The target is a MurR/RpiR family transcriptional regulator from Caldifermentibacillus hisashii.

Target sequence, possibly one domain of the protein: MQFQERIQKYEYKLNDTDDQIIEYIINHKQEITNISIQTLASRLYTVPNTIVRLSKKLGYDGFSHLKNSLKDELVNREIPVENSTYSIIKKHLN

Starting nanobody binder, numbered sequentially along the chain: QVQLQESGGGLVQAGGSLRLSCAASGRIYLLDGMGWFRQAPGKEREFVAAVSWSRGFTYYADSVKGRFTISRDNAKNTVFLQMNSLKPEDTAVYYCAGSWNLGWFRLKDAANYWGKGTQVTVSS

Here is the predicted structure of the unmutated complex.
């Protein structure tokens, strides 16, 4: 389940603070996968427990699970520009 | 959720111009891009144009290149479709679409949000 898909599924649990954290994550996905929870909490002017609670609201086991899920998501998104025409044609088996 | 609202459709004579707008509201931070599709009576919905936030590129169907221009506002919550040199073949309902994962050319397959559409009629 992709990150934005989780946000849509669990939106009824989210408050304004959660939205601010989520917006930051969406805009910094690559960086998020390479930093600690302490570094992220510091950048967001909050504490690690707030990030843990958000991760659990989104159906993750914690921040480490969220981070690993984002890594997998980013790896599976890579489509070279040369393959743009290929994506328009759509592979029948995808 | 994200809501999409189109405006600017109408009746115009061939060779004329129209400008469509689509405003997004709600959790707009979910969107990685927006675009336009159209559907003529008895035909399948077809891609027209799209713009990606993360890649900064615009995409056009071959049938509209050089005549249509997609653009967005600074707040990234409204896109516009400037339609010039309109032809009767451009007559359709135009739908705004939004996606949280607008990789190249995935909007037509993975659009997550749709507007209700706006009618464009080009008379000869």
């Amino acid at each position: 389940m992709q990150f934005q898909e989780r946000i849509q599924k669990y939106e009824y649990k989210l408050n304004d603070t959660d939205d601010q954290i989520i917006e930051y994550i969406i805009n910094h996905k690559q960086e998020i996968t390479n930093i600690s929870i302490q570094t992220l909490a510091s950048r967001l002017y909050t504490v690690p427990n707030t990030i843990v609670r958000l991760s659990k609201k989104l159906g993750y086991d914690g921040f480490s699970h969220l981070k690993n899920s984002l890594k997998d998501e980013l790896v599976n998104r890579e489509i070279p520009v040369e393959n743009s025409t290929y994506s328009i044609i759509k592979k029948h088996l995808n | 959720q994200v809501q999409l609202q189109e405006s600017g459709g109408g009746l115009v004579q061939a060779g004329g111009s129209l400008r469509l707008s689509c405003a997004a509201s709600g959790r707009i931070y979910l969107l990685d891009g927006m675009g336009w599709f159209r559907q003529a009576p008895g035909k399948e919905r077809e891609f027209v144009a799209a713009v990606s936030w993360s890649r900064g590129f615009t995409y056009y169907a071959d049938s509209v290149k050089g005549r249509f221009t997609i653009s967005r506002d600074n707040a990234k919550n409204t896109v516009f479709l400037q339609m010039n040199s309109l032809k009767p073949e451009d007559t359709a309902v135009y739908y705004c679409a939004g996606s949280w994962n607008l990789g190249w050319f995935r909007l037509k397959d993975a659009a997550n949000y749709w507007g209700k559409g706006t009618q464009v009629t080009v008379s000869s």

All structures and binding effects described here are predicted by computation rather than measured in the laboratory.

The first candidate carries L107Y in the binder's CDR3 and is predicted to be tolerated. L107 has no stable contact with the target, and in a shifted pose the tyrosine only grazes target T85 and I88. Binder Y113 gains packing against target Q8, but the starting sequence remains the working design.

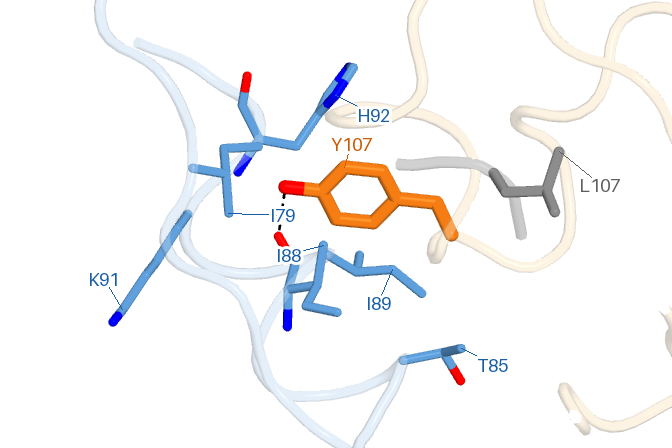
L107Y near target T85, I88 and K91, with the old binder overlaid on the new pose and, as in all close-ups, the old side chain gray, the new one orange and target residues blue. Only one of the repeated predictions is pictured each time, with dashes for its possible hydrogen bonds; the text goes by what most predictions agree on, which may be fewer bonds.

F105M, also in CDR3, is predicted to be tolerated. Neither phenylalanine nor methionine engages the target consistently. The binder repositions so that its W104 rests on target E78 and its Y113 on target Q8, without net benefit, and the mutation is not kept.

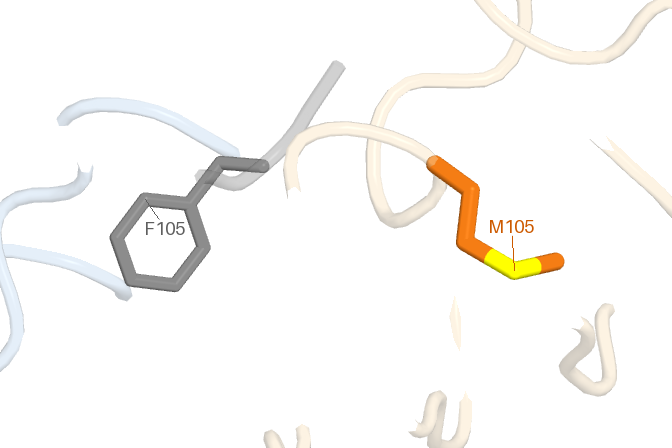
F105M with the old binder overlaid on the new pose and no target residue near enough to draw.

Together, the CDR3 mutations F105P and D109E are predicted to be tolerated. Both positions lack lasting contacts before and after, which may explain why even a backbone-restricting proline is accommodated. The pose moves and binder W104 meets target P80. The working design is unchanged.

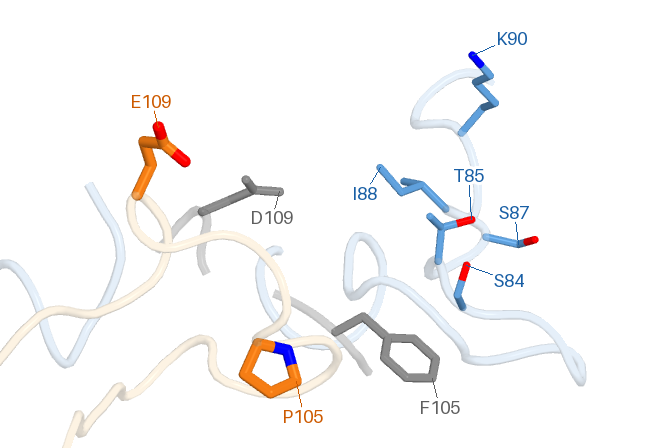
F105P and D109E with target S84, T85, S87, I88 and K90.

The next candidate, W104T in CDR3, is predicted to be tolerated. The tryptophan has no persistent partner, whereas the threonine, in an altered pose, packs against target E78 and hydrogen-bonds to it through the backbone. These contacts bring no overall gain, and the mutation is set aside.

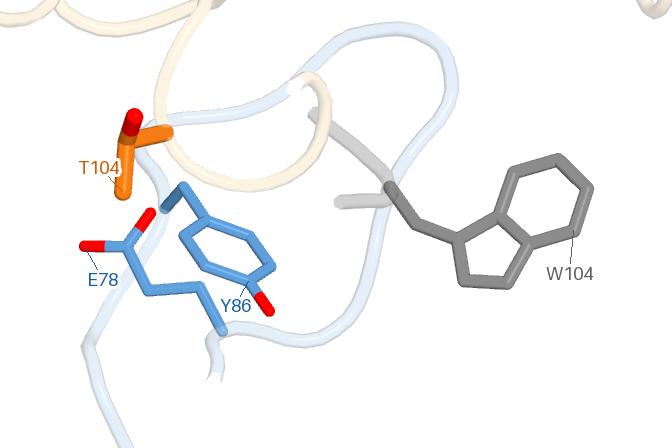
W104T with target E78 and Y86, the old binder overlaid on the new pose.

D109N is predicted to be tolerated and is not adopted. The pose shifts, but neither aspartate nor its neutral amide counterpart holds a contact, suggesting that the charge at this CDR3 position matters little in the starting design.

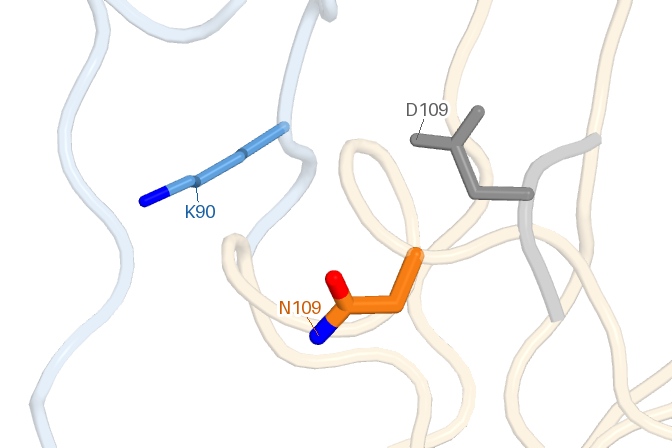
D109N beside target K90.

Combining W104E and R106V in CDR3 is predicted to be advantageous. Binder R106 only brushes target I79, and neither new residue makes a stable contact. The pose changes and binder Y113 packs against target Q8, but that contact has already appeared without benefit. Replacing two large side chains may let the loop settle differently, although the contributions cannot be separated. This candidate becomes the working design.

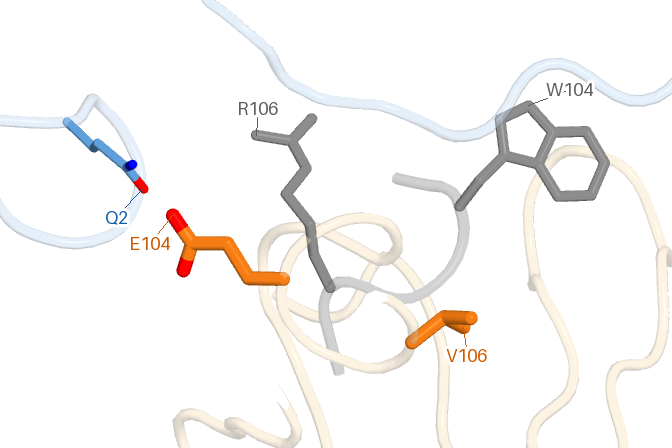
W104E and R106V with target Q2, the old binder overlaid on the new pose.

On this background, L107Y is predicted to be advantageous. Where leucine has no regular partner, tyrosine packs against target E78 and P80 and hydrogen-bonds to the backbone of target V81. As the pose adjusts, binder V106 reaches target P80 and the backbone of binder L30 bonds to target Q4. A ring with a polar tip suits a loop offering both proline surface and backbone groups, and the earlier mutations apparently bring that site within reach. L107Y is carried forward.

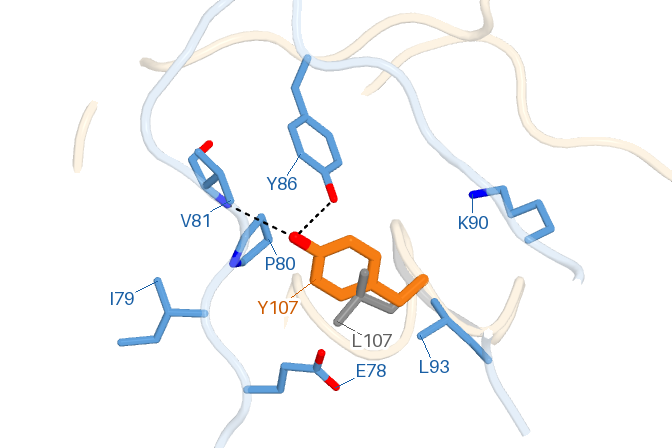
L107Y with target residues including E78, P80 and V81, the old binder overlaid on the new pose.

A candidate pairing Y29L in CDR1 with W100Q in CDR3 is predicted to be severely damaging. In the working design, Y29 hydrogen-bonds to target D19 and lies against D19, I22, E23 and I26, while W100 covers target Q4, E5 and Q8. The variant yields no reliable binding pose, so its contacts are unknown. Losing both aromatic rings from the target's helical surface is a plausible cause, but neither mutation can be singled out, and both are discarded.

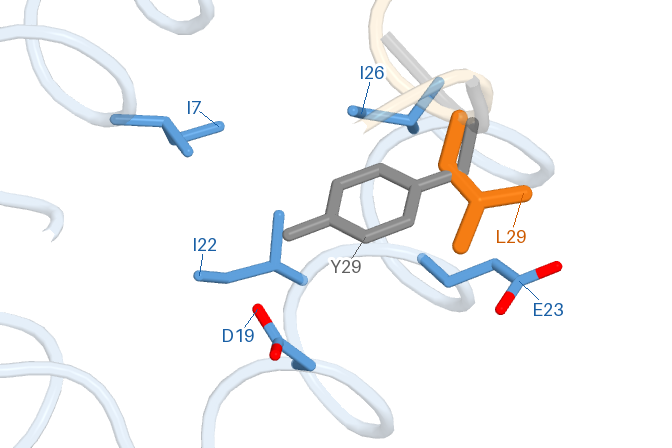
Y29L with target I7, D19, I22, E23 and I26, the variant overlaid on the earlier design's pose.

V106A in CDR3 is predicted to be damaging. The valine now sits against target P80 and I88 and makes a backbone hydrogen bond to target K90, whereas alanine retains only a faint contact with I88. The pose shifts, separating binder F57 from target E82 and binder Y59 from target P80, and breaking the backbone bond from binder L30 to target Q4. Alanine is probably too small for this hydrophobic patch, so valine stays.

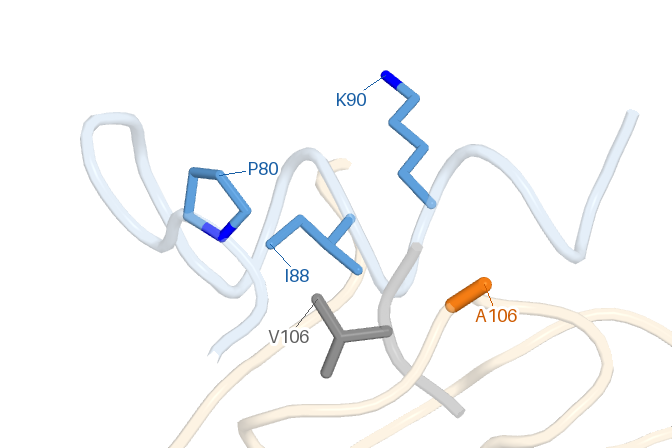
V106A with target P80, I88 and K90.

In CDR1, L30Y is predicted to be damaging. Tyrosine preserves the backbone hydrogen bond to target Q4 and the contact with target I7, but loses leucine's packing against Q4. Elsewhere, binder Y59 gains target E82 while binder N101 leaves target R77. The larger, flat ring may fit this helical surface less well, and leucine is retained.

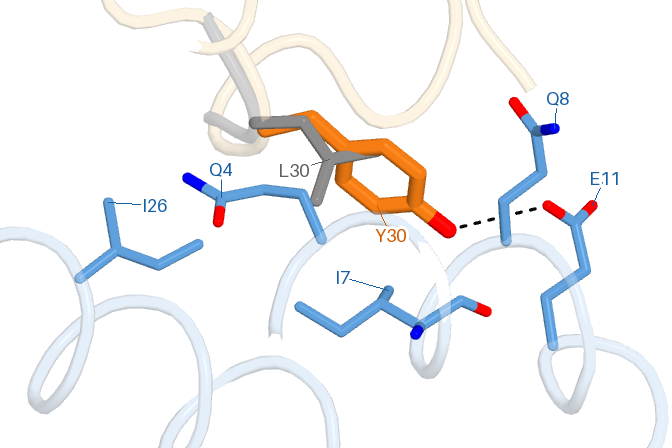
L30Y with target Q4, I7, Q8, E11 and I26.

F105M, applied to the current working design, is predicted to be advantageous. The phenylalanine makes only marginal contact with target K90, and methionine has no stable partner. The gains appear in CDR2, where binder Y59 hydrogen-bonds to the backbone of target P80 and packs against V81 and E82. Since the same mutation is neutral in the starting sequence, its effect seems indirect and dependent on the remodelled CDR3. It joins the working design.

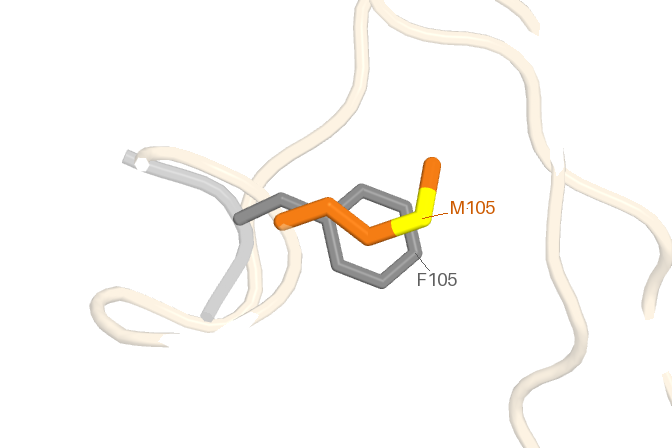
F105M, with no target residue close enough to be shown.

Y29K in CDR1 is predicted to be severely damaging. Lysine packs against target E23 and forms a salt bridge with it, but gives up the tyrosine's hydrogen bond to target D19 and its packing on D19, I22 and I26. New contacts from binder R27 to target I7 and binder W100 to target Q2 do not compensate. Despite its acidic residues, this site appears to need broad aromatic coverage more than a positive charge. The mutation is rejected.

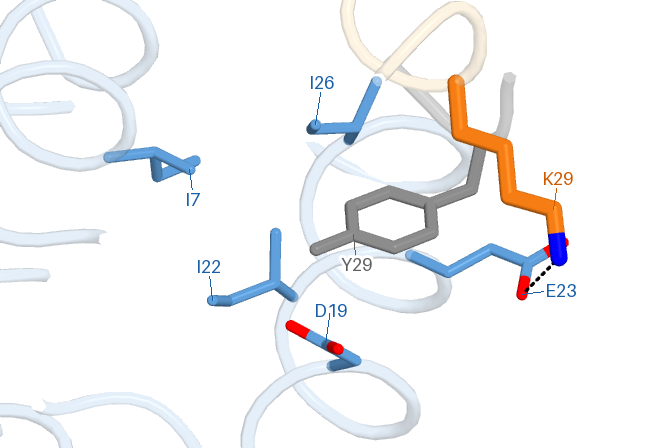
Y29K with target I7, D19, I22, E23 and I26.

For L102R in CDR3, the effect is predicted to be severely damaging. Leucine rests on target P80, while arginine finds no lasting contact. The binder shifts and loses the hydrogen bonds from its L30 to target Q4 and its Y59 to target P80, along with the packing of its F57 on target E82. A long, charged side chain is probably a poor replacement beside a nonpolar proline, and L102 stays.

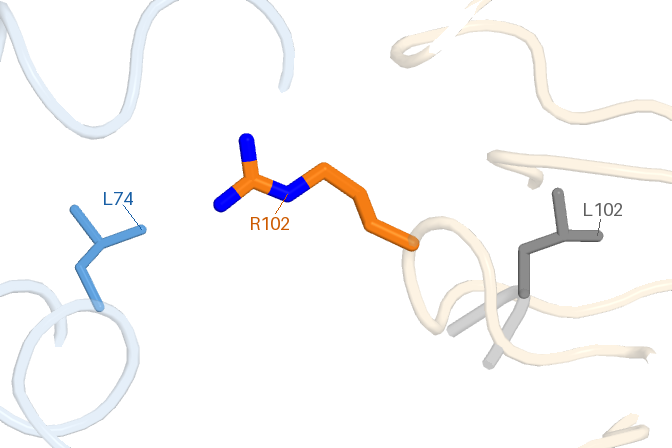
L102R with target L74, the old binder overlaid on the new pose.

The CDR3 mutation K108R is predicted to be advantageous. Lysine only skims target E78, K91 and L93, whereas arginine forms a salt bridge with E78 and packs against the other two. The charge is unchanged, so the benefit likely comes from the longer reach and flat guanidinium group, which pairs well with a carboxylate. This candidate replaces the working design.

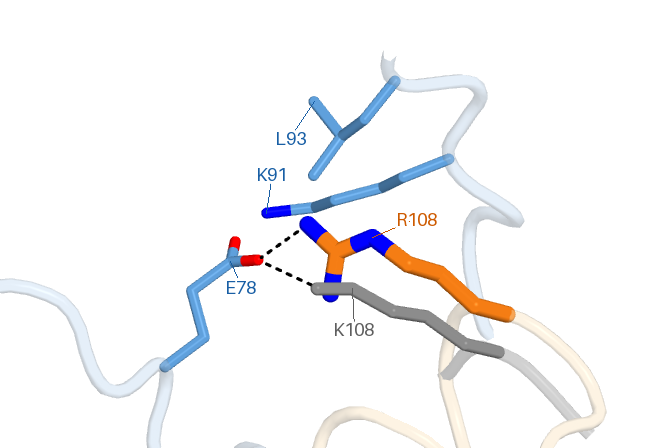
K108R with target E78, K91 and L93.

Y113R, at the end of CDR3, is predicted to be damaging. The tyrosine both hydrogen-bonds to and packs against target Q8, which arginine hardly reaches. Binder L30 also loses its backbone bond to target Q4, and binder W100 its contact with target E5. The rigid ring may help seat the binder on this helix, and it is kept.

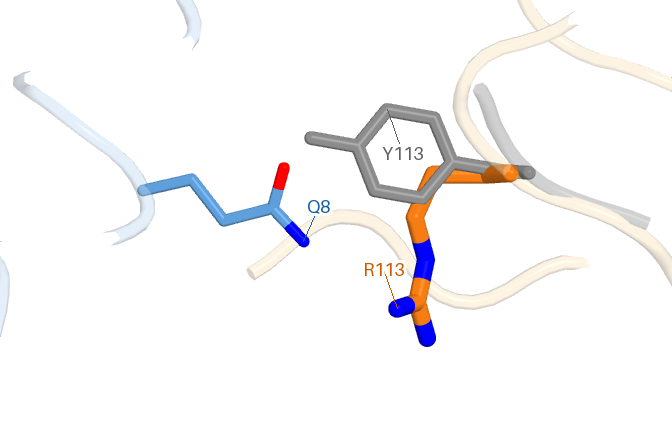
Y113R beside target Q8.

The candidate with N101L and G103N in CDR3 is predicted to be severely damaging. Position 101 trades a hydrogen bond to target Q2 for packing on target R77, and position 103 trades slight contact with target E78 and P80 for packing on I79. Binder F47, F57 and Y59 lose interactions with target I88, E82 and the P80 backbone, respectively. Removing a glycine could distort the loop, but the paired mutations leave the cause unresolved. Neither is retained.

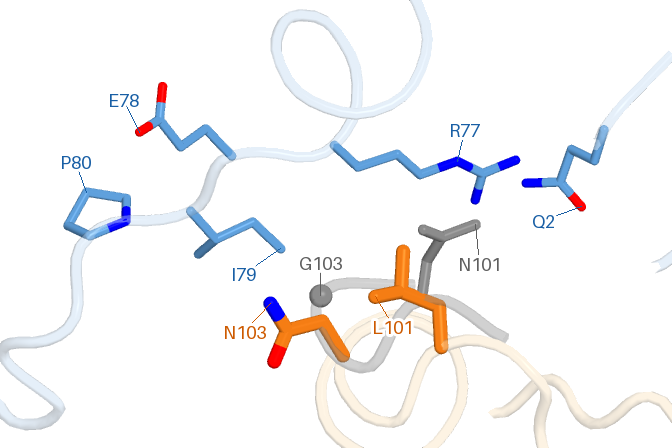
N101L and G103N with target Q2 and R77 through P80.

N101Y is predicted to be tolerated. Tyrosine gives up the hydrogen bond to target Q2, bonds instead to target K29 and E73, and packs against both of these as well as L74 and R77. Binder W100 gains target Q2, and binder E104 takes over from binder D32 in the salt bridge to target R77. However, binder Y107 loses its bond to target V81 and binder R108 its packing on target K91. Gains and losses appear to cancel, suggesting that the Q2 bond is replaceable. The working design keeps asparagine.

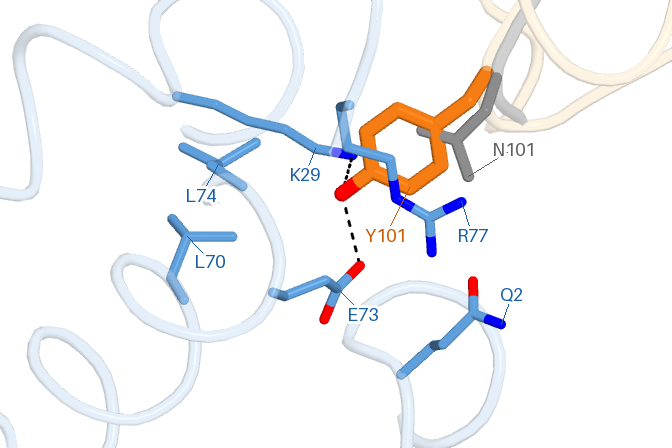
N101Y with target Q2, K29, L70, E73, L74 and R77.

L102V in CDR3 is predicted to be damaging. In the current working design leucine only lightly touches target P80, and valine actually packs against it more closely, so the local contact does not explain the result. Elsewhere, binder K65 and Y107 lose packing on target N83 and I88, respectively, and binder V106 loses its backbone bond to target K90. As with arginine, replacing this leucine may disturb how the binder sits along the target loop. The mutation is dropped.

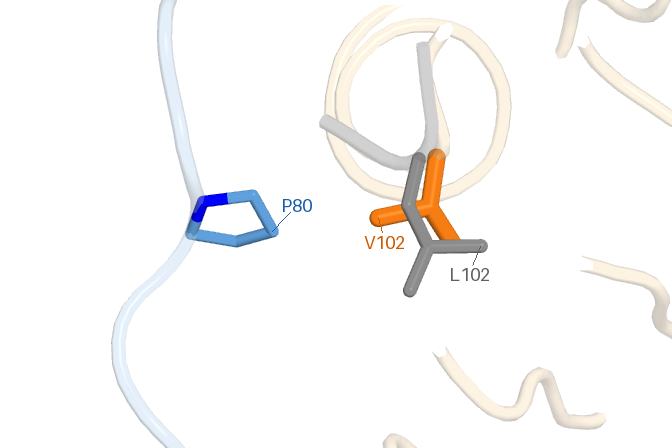
L102V beside target P80.

In CDR2, Y59K is predicted to be severely damaging. Tyrosine hydrogen-bonds to the backbone of target P80 and lies along P80, V81 and E82, whereas lysine holds no contact, even with the acidic E82. Binder F57 picks up P80 and V81, but binder L30, F47 and Y60 lose interactions with target Q4, I88 and N83, respectively. The ring and its hydroxyl probably anchor this stretch of loop, and Y59 is retained.

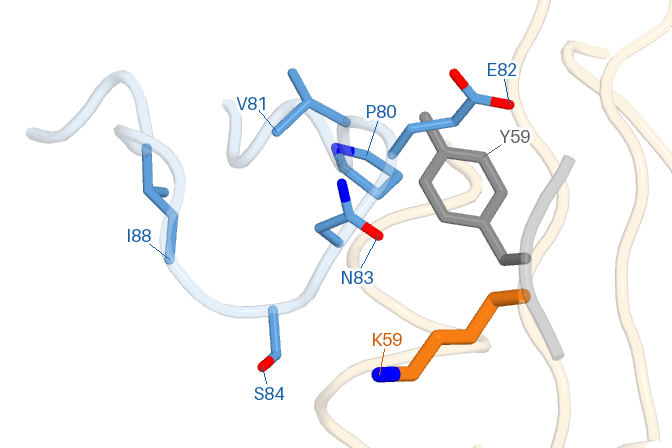
Y59K with target P80 through S84 and I88.

The best design overall is the working design carrying W104E, F105M, R106V, L107Y and K108R, all in CDR3. It is predicted to be far better than the starting nanobody, and its interface is modelled with confidence.

Final sequence: QVQLQESGGGLVQAGGSLRLSCAASGRIYLLDGMGWFRQAPGKEREFVAAVSWSRGFTYYADSVKGRFTISRDNAKNTVFLQMNSLKPEDTAVYYCAGSWNLGEMVYRDAANYWGKGTQVTVSS

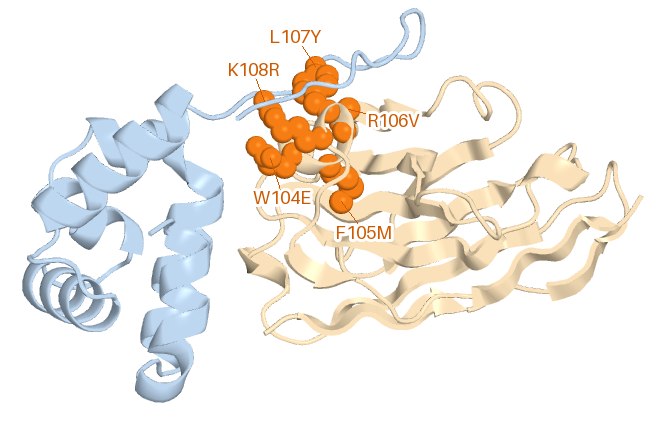
The whole final complex, with the target pale blue, the binder pale orange and side chains that differ from the start as orange spheres.

The predictions favor a binder that holds two regions of this target. On the helices, they favor tyrosine at binder position 29 to cover target I22, E23 and I26 and bond to D19, leucine at 30 against target Q4 and I7, and tyrosine at 113 against target Q8. Binder W100 packs on target Q4 and E5, and binder R27 forms salt bridges with target E11 and D19, although neither is tested alone.

Along the target loop from R77 to L93, the predictions favor tyrosines at binder positions 59 and 107, which pack around target P80 and hydrogen-bond to the loop's backbone. They also favor valine at 106 against target P80 and I88, leucine at 102, and arginine at 108 to pair with target E78. In the final model, binder D32 and D109 add salt bridges to target R77 and K90. Methionine at 105 appears to help indirectly, and position 101 accepts asparagine or tyrosine.

The changes to avoid are basic residues in place of binder Y29, Y59, L102 or Y113, smaller side chains at 102 or 106, tyrosine at 30, and the pairs Y29L with W100Q and N101L with G103N. Overall, the predictions favor preserving aromatic and hydrophobic packing, with charge placed where it adds a salt bridge without sacrificing that packing.